A nanobody against a helical surface of a bacterial response regulator

A surface that mixes greasy, hydroxyl-bearing and charged side chains asks a binder to cover the first without leaving the others stripped of water and unpartnered. The site in this case, on a response regulator from Pseudomonadota, was such a surface, built mostly from helices. The structures and binding effects described here were informed guesses from computation, and none was measured.

Target sequence: MTTNHTLLVVEDDEPKLRSIIGFLSEIVRRDIAIVSAESLTSAVSVLSSTNVVFVVVDMSIPTFDLTKDRRGGGPPQGFGGADILRFIDSETETTKSVVLTQYEEFVLRQGDMRRDPRGLEEALRSELDDRFFGVIHYAGQHGAWRQSLKEILERLALTEPI

Starting nanobody, numbered sequentially along the chain: QVQLQESGGGLVQSGGSLRLSCAASRNILDIFFMGWYRQAPGNQRELVASIFNNGGTHYVDSVKGRFTISRDIAENTVYLQMNSLNPEDTAVYYCKGITLPRGKFDSYWGKGTQVTVSS

Modelled complex:
């Protein structure tokens, strides 16, 4: 029996996804499969069917896959990445997560909007347990997010030793 | 609150077919996720197939091409058509529903139905 550990990246922007996957492929342990999902429903499918140890979450994702849904992906429901974090909190015991996002305005629920990553992080920490590792701002392929993400993964022993 | 009731299990010969039903106590369009899970003795419960409120479906690799999840919205029922059954499909099959009420997920399980595939 092969033990499968999965690192999940939830992101629907193809250039950003490739940038994140490329970096993770350089640093993540070889025994961890890196898997992507582009919607809430695709992410839930992976979380429900595989052993996901860590999730990188984009806040601005559609409910359904845009390219695979016969009726389109549907409009953003306003809660995209927040709903993934809530699913992890309620439906998993050990799965850990971090937000990696390039946008500065977020709707967490009806009537609750955050205008910057620090406000977003404060709100999410007040709602989620300590398996949520915070919010990282994505400012481009080679931004500071790479080091921030690496430090989290190193603390979790998810990277290859040097 | 959601109540889920499975039916349609039983004994079947290898290569045979069964259709499981999961009747929900409320409109299934209001249930974000409905899934079939199975548990063989000594194993953990594992996802088999799922259907989302938009009709999108997902299958684990071991059942792709053999099992089909579907629904009848008017009857508030989700089905699992199981074809080309083999003894490794023997398990208790459970229906799970997940609702998404205003930023909280609530999950509900049926009591399960036994499927036994003889060689």
């Amino acid at each position: 029996m092969t033990t499968n550990h999965t690192l999940l990246v939830v992101e629907d922007d193809e250039p950003k996804l490739r940038s994140i996957i490329g970096f993770l492929s350089e640093i993540v342990r070889r025994d961890i499969a890196i898997v992507s999902a582009e919607s809430l429903t695709s992410a839930v499918s992976v979380l429900s069917s595989t052993n996901v140890v860590f999730v990188v979450v984009d806040m601005s994702i559609p409910t359904f896959d845009l390219t695979k849904d016969r009726r389109g992906g549907g409009p953003p429901q306003g809660f995209g990445g927040a709903d993934i974090l809530r699913f992890i909190d309620s439906e998993t015991e050990t799965t850990k997560s971090v937000v990696l996002t390039q946008y500065e305005e977020f709707v967490l629920r009806q009537g609750d909007m955050r205008r910057d990553p620090r406000g977003l992080e404060e709100a999410l920490r007040s709602e989620l347990d300590d398996r949520f590792f915070g919010v990282i701002h994505y400012a481009g392929q080679h931004g500071a997010w790479r080091q921030s993400l690496k430090e989290i993964l190193e603390r979790l022993a998810l990277t290859e030793p040097i | 609150q959601v109540q889920l009731q499975e039916s349609g299990g039983g004994l079947v010969q290898s290569g045979g077919s069964l259709r499981l039903s999961c009747a929900a106590s409320r409109n299934i369009l209001d249930i974000f996720f409905m899934g079939w899970y199975r548990q063989a003795p000594g194993n953990q419960r594992e996802l088999v197939a799922s259907i989302f409120n938009n009709g999108g479906t997902h299958y684990v690799d071991s059942v792709k091409g053999r099992f089909t999840i579907s629904r009848d919205i008017a009857e508030n029922t989700v089905y699992l058509q199981m074809n080309s059954l083999n003894p490794e499909d023997t398990a208790v099959y459970y229906c799970k529903g997940i609702t998404l009420p205003r930023g909280k997920f609530d999950s509900y399980w049926g009591k399960g139905t036994q499927v036994t595939v003889s060689s």

In the starting model, the binder's Phe32, Phe33, Phe52 and His58 lay along the target's helical stretch from Leu40 to Ser45, and framework Leu47 rested on its Ser48 and Ser49. CDR3 reached a second stretch, where the binder's Phe105 met Arg86 and Phe87, Ile98 touched Glu91, and Lys96 formed a salt bridge with that glutamate. Each trial mutated the best design so far, called the working design.

The first trial combined F32I in CDR1 with F52W in CDR2. Both phenylalanines had rested on the target's Thr41 and Val44, and Phe32 also reached Leu40. Benchmarked against the working design, the variant ranked far lower for predicted binding. It had no reliable bound arrangement, so no new contacts could be read. Shrinking one ring and enlarging the other may have spoiled their joint fit around Val44.

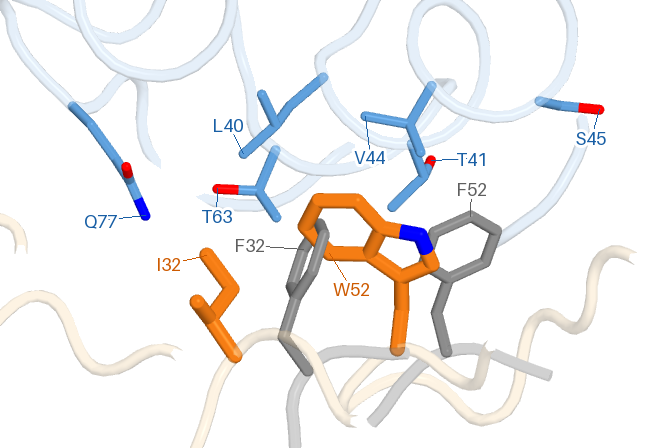
F52W and F32I near the target's Leu40, Thr41 and Val44, with old side chains in gray, new ones in orange and target residues in blue. The close-ups each come from a single predicted structure, whose polar contacts are dashed; only those that persist from model to model count as bonds in the text.

The second trial paired F32W, at the ring covering the target's Leu40, Thr41 and Val44, with G55F, at a CDR2 glycine that made no lasting contact. Engineered into the working design, the mutations greatly loosened predicted binding. Again the model could not place the binder with confidence. The indole may have been too large, or the loop may have needed glycine's flexibility.

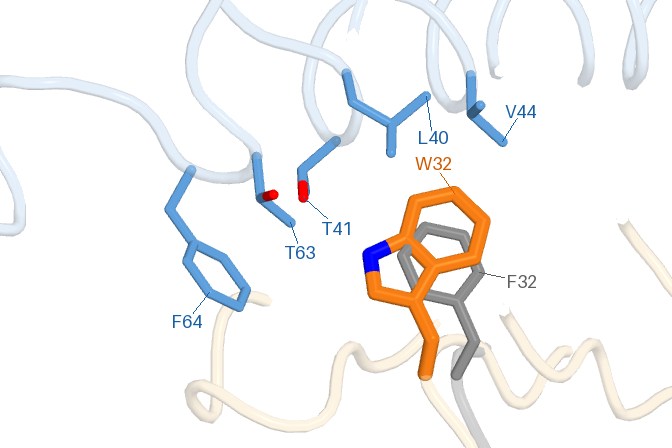
F32W beside the target's Leu40, Thr41 and Val44.

In the third trial, H58T replaced a CDR2 histidine that lay against the target's Ser45, and G103Q replaced a CDR3 glycine that grazed its Arg86, Arg109 and Glu127. The pair left the binder's predicted hold looser, and its position uncertain. Threonine may have been too short to cover the serine, although the glutamine could equally have been responsible.

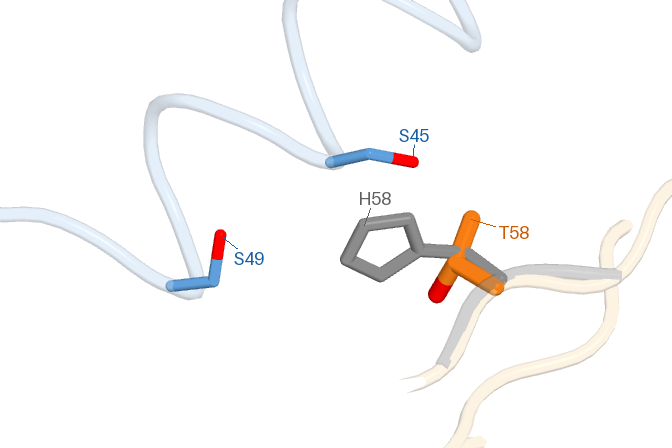
H58T near the target's Ser45 and Ser49, with the variant laid onto the earlier design's pose.

The fourth trial joined F33L, at a CDR1 ring touching the target's Val44, to G103T, at the glycine near its Arg86. When both were applied, computed binding fell sharply, and no dependable complex emerged. Lost ring surface and a more restricted CDR3 backbone were both plausible causes.

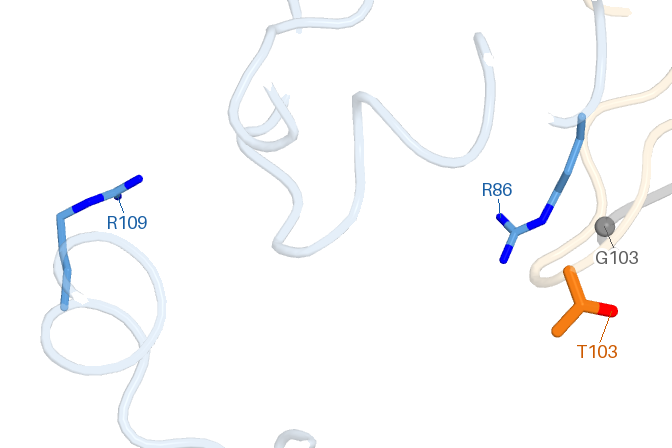
G103T with the target's Arg86 and Arg109.

The fifth trial made only F52Y, adding a hydroxyl to the ring that sat on the target's Thr41 and Val44. Set against the working design, the variant ranked far lower for predicted binding, and its docking was unresolved. A hydroxyl entering an interface must replace the hydrogen bonds it had with water, and in these surroundings it may have been unable to do so.

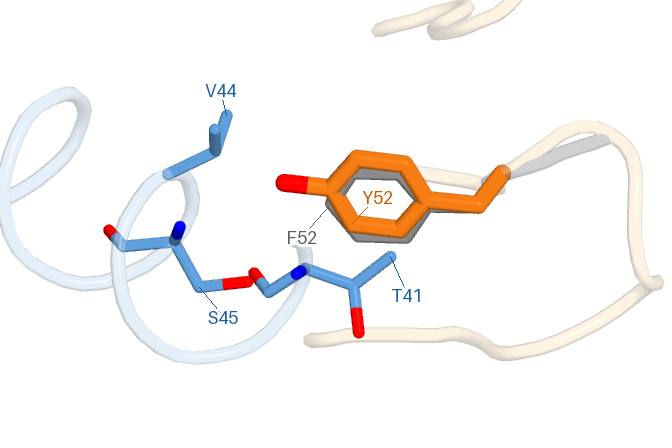
F52Y near the target's Thr41, Val44 and Ser45, overlaid on the earlier design's pose.

The sixth trial combined G55D, at the CDR2 glycine without a steady partner, and H58L, at the histidine on the target's Ser45. These mutations loosened modelled binding and gave no trustworthy placement. Leucine, like threonine before it, lacked a flat ring, but the added charge and lost flexibility at position 55 could also have mattered.

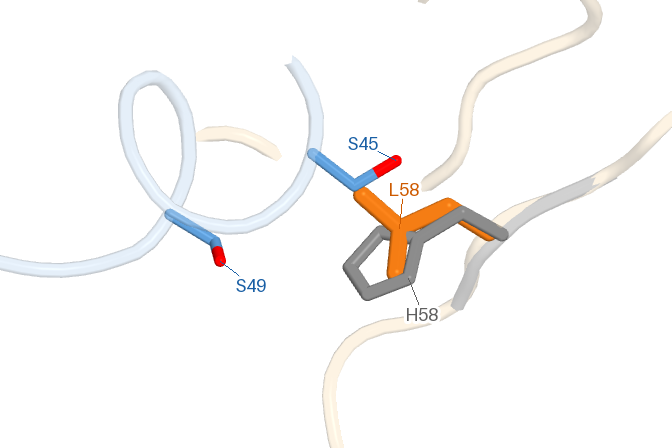
H58L near the target's Ser45 and Ser49, superimposed on the earlier design's pose.

The seventh trial introduced F105Y alone, at the CDR3 phenylalanine lying against the target's Arg86 and Phe87. It left the predicted hold much looser, with no secure binding geometry. Since only a hydroxyl had been added, the ring's tip probably occupied a spot with little room or no suitable polar partner.

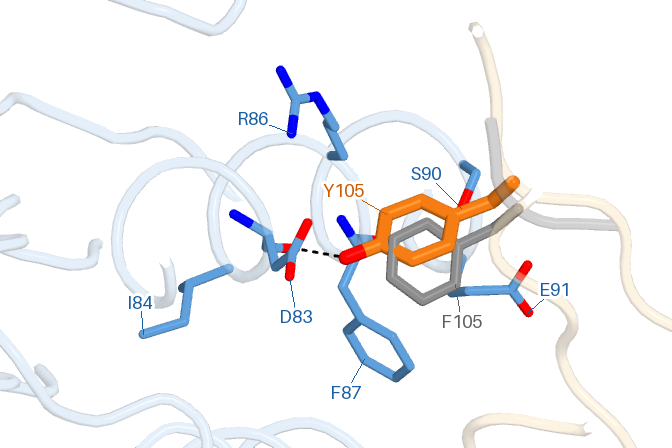
F105Y among the target's Asp83, Arg86, Phe87 and Glu91.

The eighth trial brought together F52I, at the ring over the target's Thr41 and Val44, and G103P, at the glycine skimming its Arg86. With these applied, expected binding dropped steeply and the complex was poorly defined. Isoleucine kept the greasiness but not the shape of the ring, while proline constrained the backbone. Either could have disturbed the fit.

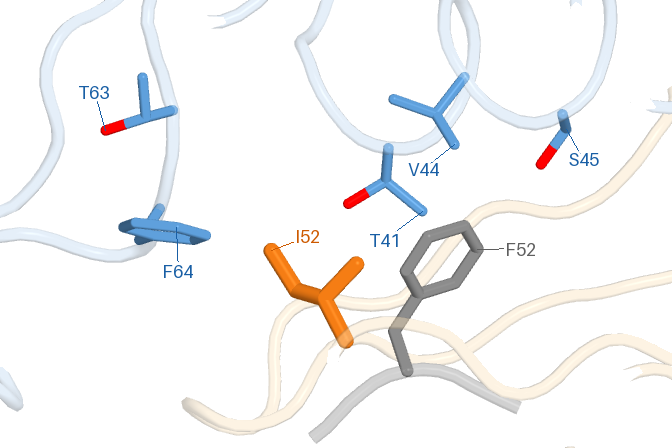
F52I beside the target's Thr41, Val44 and Ser45.

The ninth trial tested N54H with G103A. The binder's Asn54, in CDR2, had touched the target's loop residue Phe64 and hydrogen-bonded to Asp69, while Gly103 made only glancing contacts. The variant ranked below the working design for predicted binding and could not be positioned reliably. Histidine may have broken the hydrogen bond. Every replacement of Gly103 had also accompanied a loss, though always alongside another mutation.

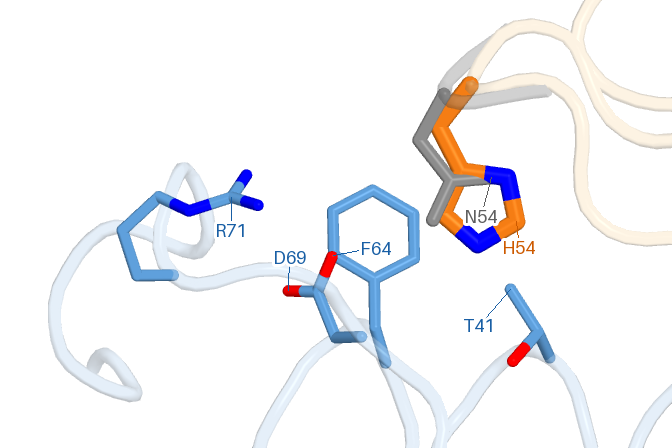
N54H near the target's Phe64 and Asp69.

The tenth trial took F33L by itself, exchanging the ring on the target's Val44 for a branched aliphatic chain. The mutation greatly loosened predicted binding and left the binding mode in doubt. It was therefore sufficient to account for the fourth trial's loss. Hydrophobicity alone seemed inadequate here, and the ring's reach or flatness probably mattered.

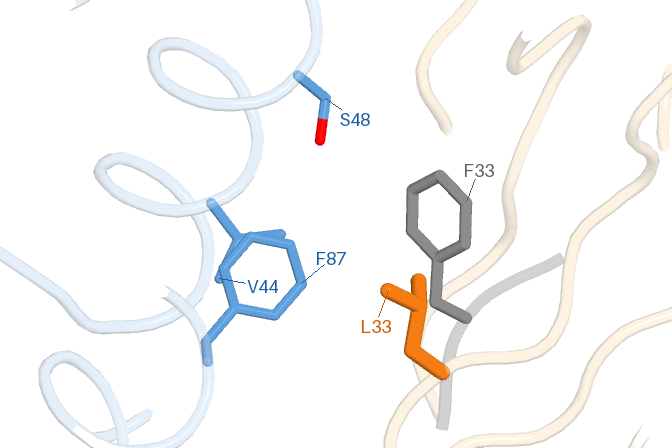
F33L with the target's Val44, Ser48 and Phe87.

The eleventh trial coupled G55E, at the glycine with no stable contact, to F105M, at the ring on the target's Arg86 and Phe87. Together they left the computed hold far looser, without a credible bound structure. Flexible methionine may have been a poor substitute for a rigid ring against arginine and phenylalanine, but the glutamate's share was unknown.

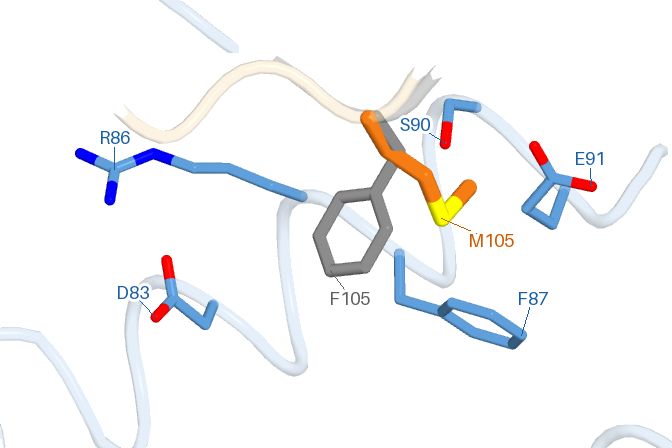
F105M near the target's Arg86 and Phe87, laid onto the earlier design's pose.

The twelfth trial combined F52Y, at the ring on the target's Thr41 and Val44, with H58F, at the histidine on its Ser45. When both were applied, predicted binding rose, and the variant became the working design. Tyr52 kept the old packing and formed hydrogen bonds with Ser45 and with the target's backbone at Thr41 and Ser45. Phe58 covered Ser45 and extended to Ser49.

Because F52Y alone had fared so badly, H58F evidently made the difference. Its larger, less polar ring may have seated CDR2 so that the tyrosine hydroxyl could find partners. H58F was never tried alone, however, so whether the tyrosine added anything remained open.

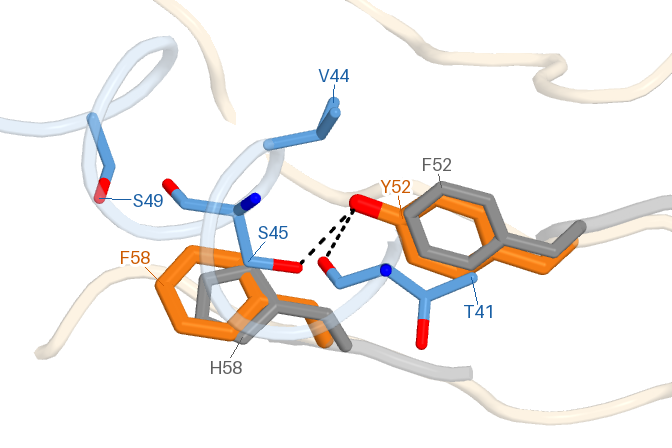
F52Y and H58F against the target's Thr41, Val44, Ser45 and Ser49.

The thirteenth trial added M34I in CDR1 and D106T in CDR3, where neither original residue had a persistent target contact. Benchmarked against the working design, the variant ranked higher for predicted binding, and both mutations were carried forward. Ile34 still had no steady partner, and Thr106 only brushed the target's Glu91. Removing a negative charge near that glutamate may have eased repulsion, or isoleucine may have steadied CDR1, but the contacts did not settle the matter.

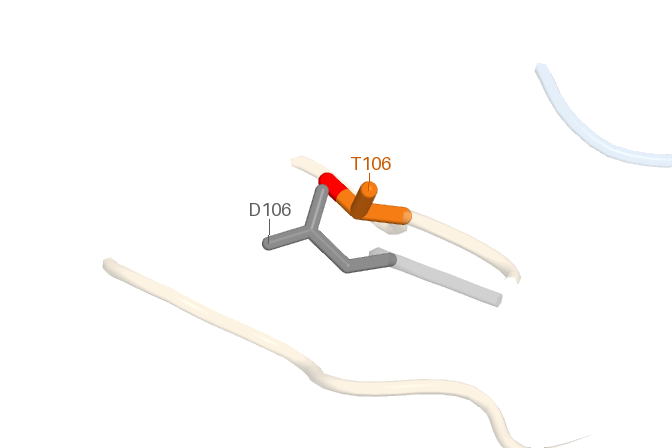
D106T, with no target residue close enough to be drawn.

The fourteenth trial made P101E alone, at a CDR3 proline with no regular contact with the target. Engineered into the working design, it tightened predicted binding and was retained. Glu101 likewise made no lasting contact, so the interface offered no direct explanation. A freer loop backbone or a longer-range electrostatic effect was possible.

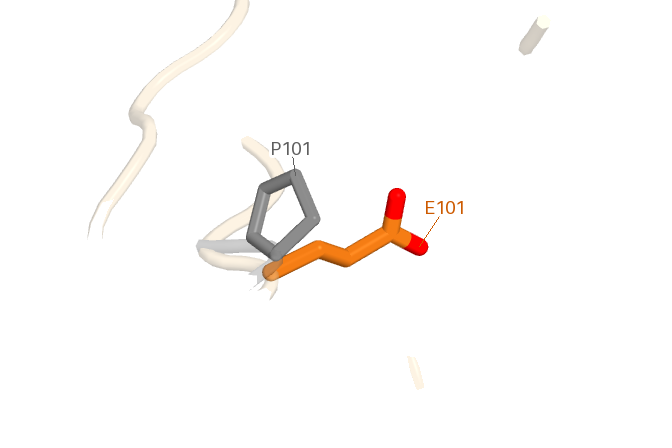
P101E, with no target residue near enough to appear.

The fifteenth trial paired N54F with L100K. In the working design, Asn54 touched the target's Phe64, its earlier bond to Asp69 no longer evident, and CDR3's Leu100 lightly met Leu40 and Asp83. The mutations left the predicted hold looser and were not kept. Yet Phe54 lay against Thr41 and Phe64, Lys100 formed a salt bridge with Asp83, and the binder's Ser107 gained a hydrogen bond to Glu91. These contacts did not explain the loss. The cost of taking charged groups out of water, or strain in CDR2, may have outweighed them.

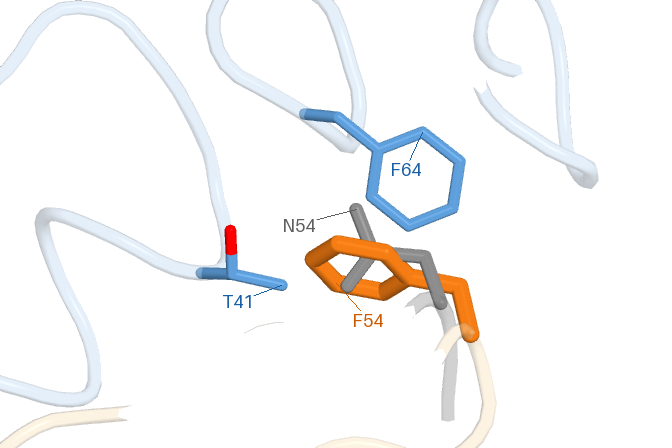
N54F beside the target's Thr41 and Phe64.

The best design was thus that of the fourteenth trial, carrying M34I, F52Y, H58F, P101E and D106T. It ranked far above the start for predicted binding, and its interface was modelled with confidence.

Final nanobody: QVQLQESGGGLVQSGGSLRLSCAASRNILDIFFIGWYRQAPGNQRELVASIYNNGGTFYVDSVKGRFTISRDIAENTVYLQMNSLNPEDTAVYYCKGITLERGKFTSYWGKGTQVTVSS

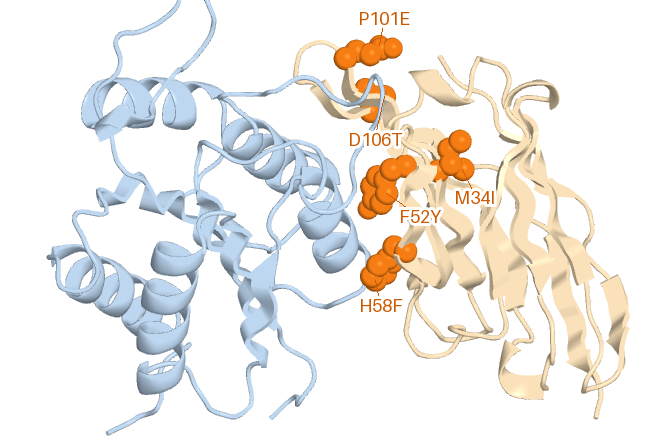
The whole final complex, with the target in pale blue, the binder in pale orange and side chains that differ from the start as orange spheres.

For this target, the predictions favored aromatic cover of both helical stretches. On the first, that meant the binder's Phe32 and Phe33 around the target's Val44, Tyr52 hydrogen-bonded to Ser45 with Phe58 alongside, and Leu47 over Ser48 and Ser49. On the second, it meant Phe105 against Asp83, Arg86 and Phe87, supported by Ile98 on Phe87 and by Lys96 paired with Glu91. At the margins, the predictions favored Glu101 and the combination of Ile34 and Thr106.

They most clearly disfavored leucine at binder position 33, tyrosine at 105, and tyrosine at 52 while 58 remained histidine. On weaker evidence from paired mutations, they argued for leaving Phe32, Asn54, Gly55, Leu100 and Gly103 alone, even where a replacement promised additional contacts.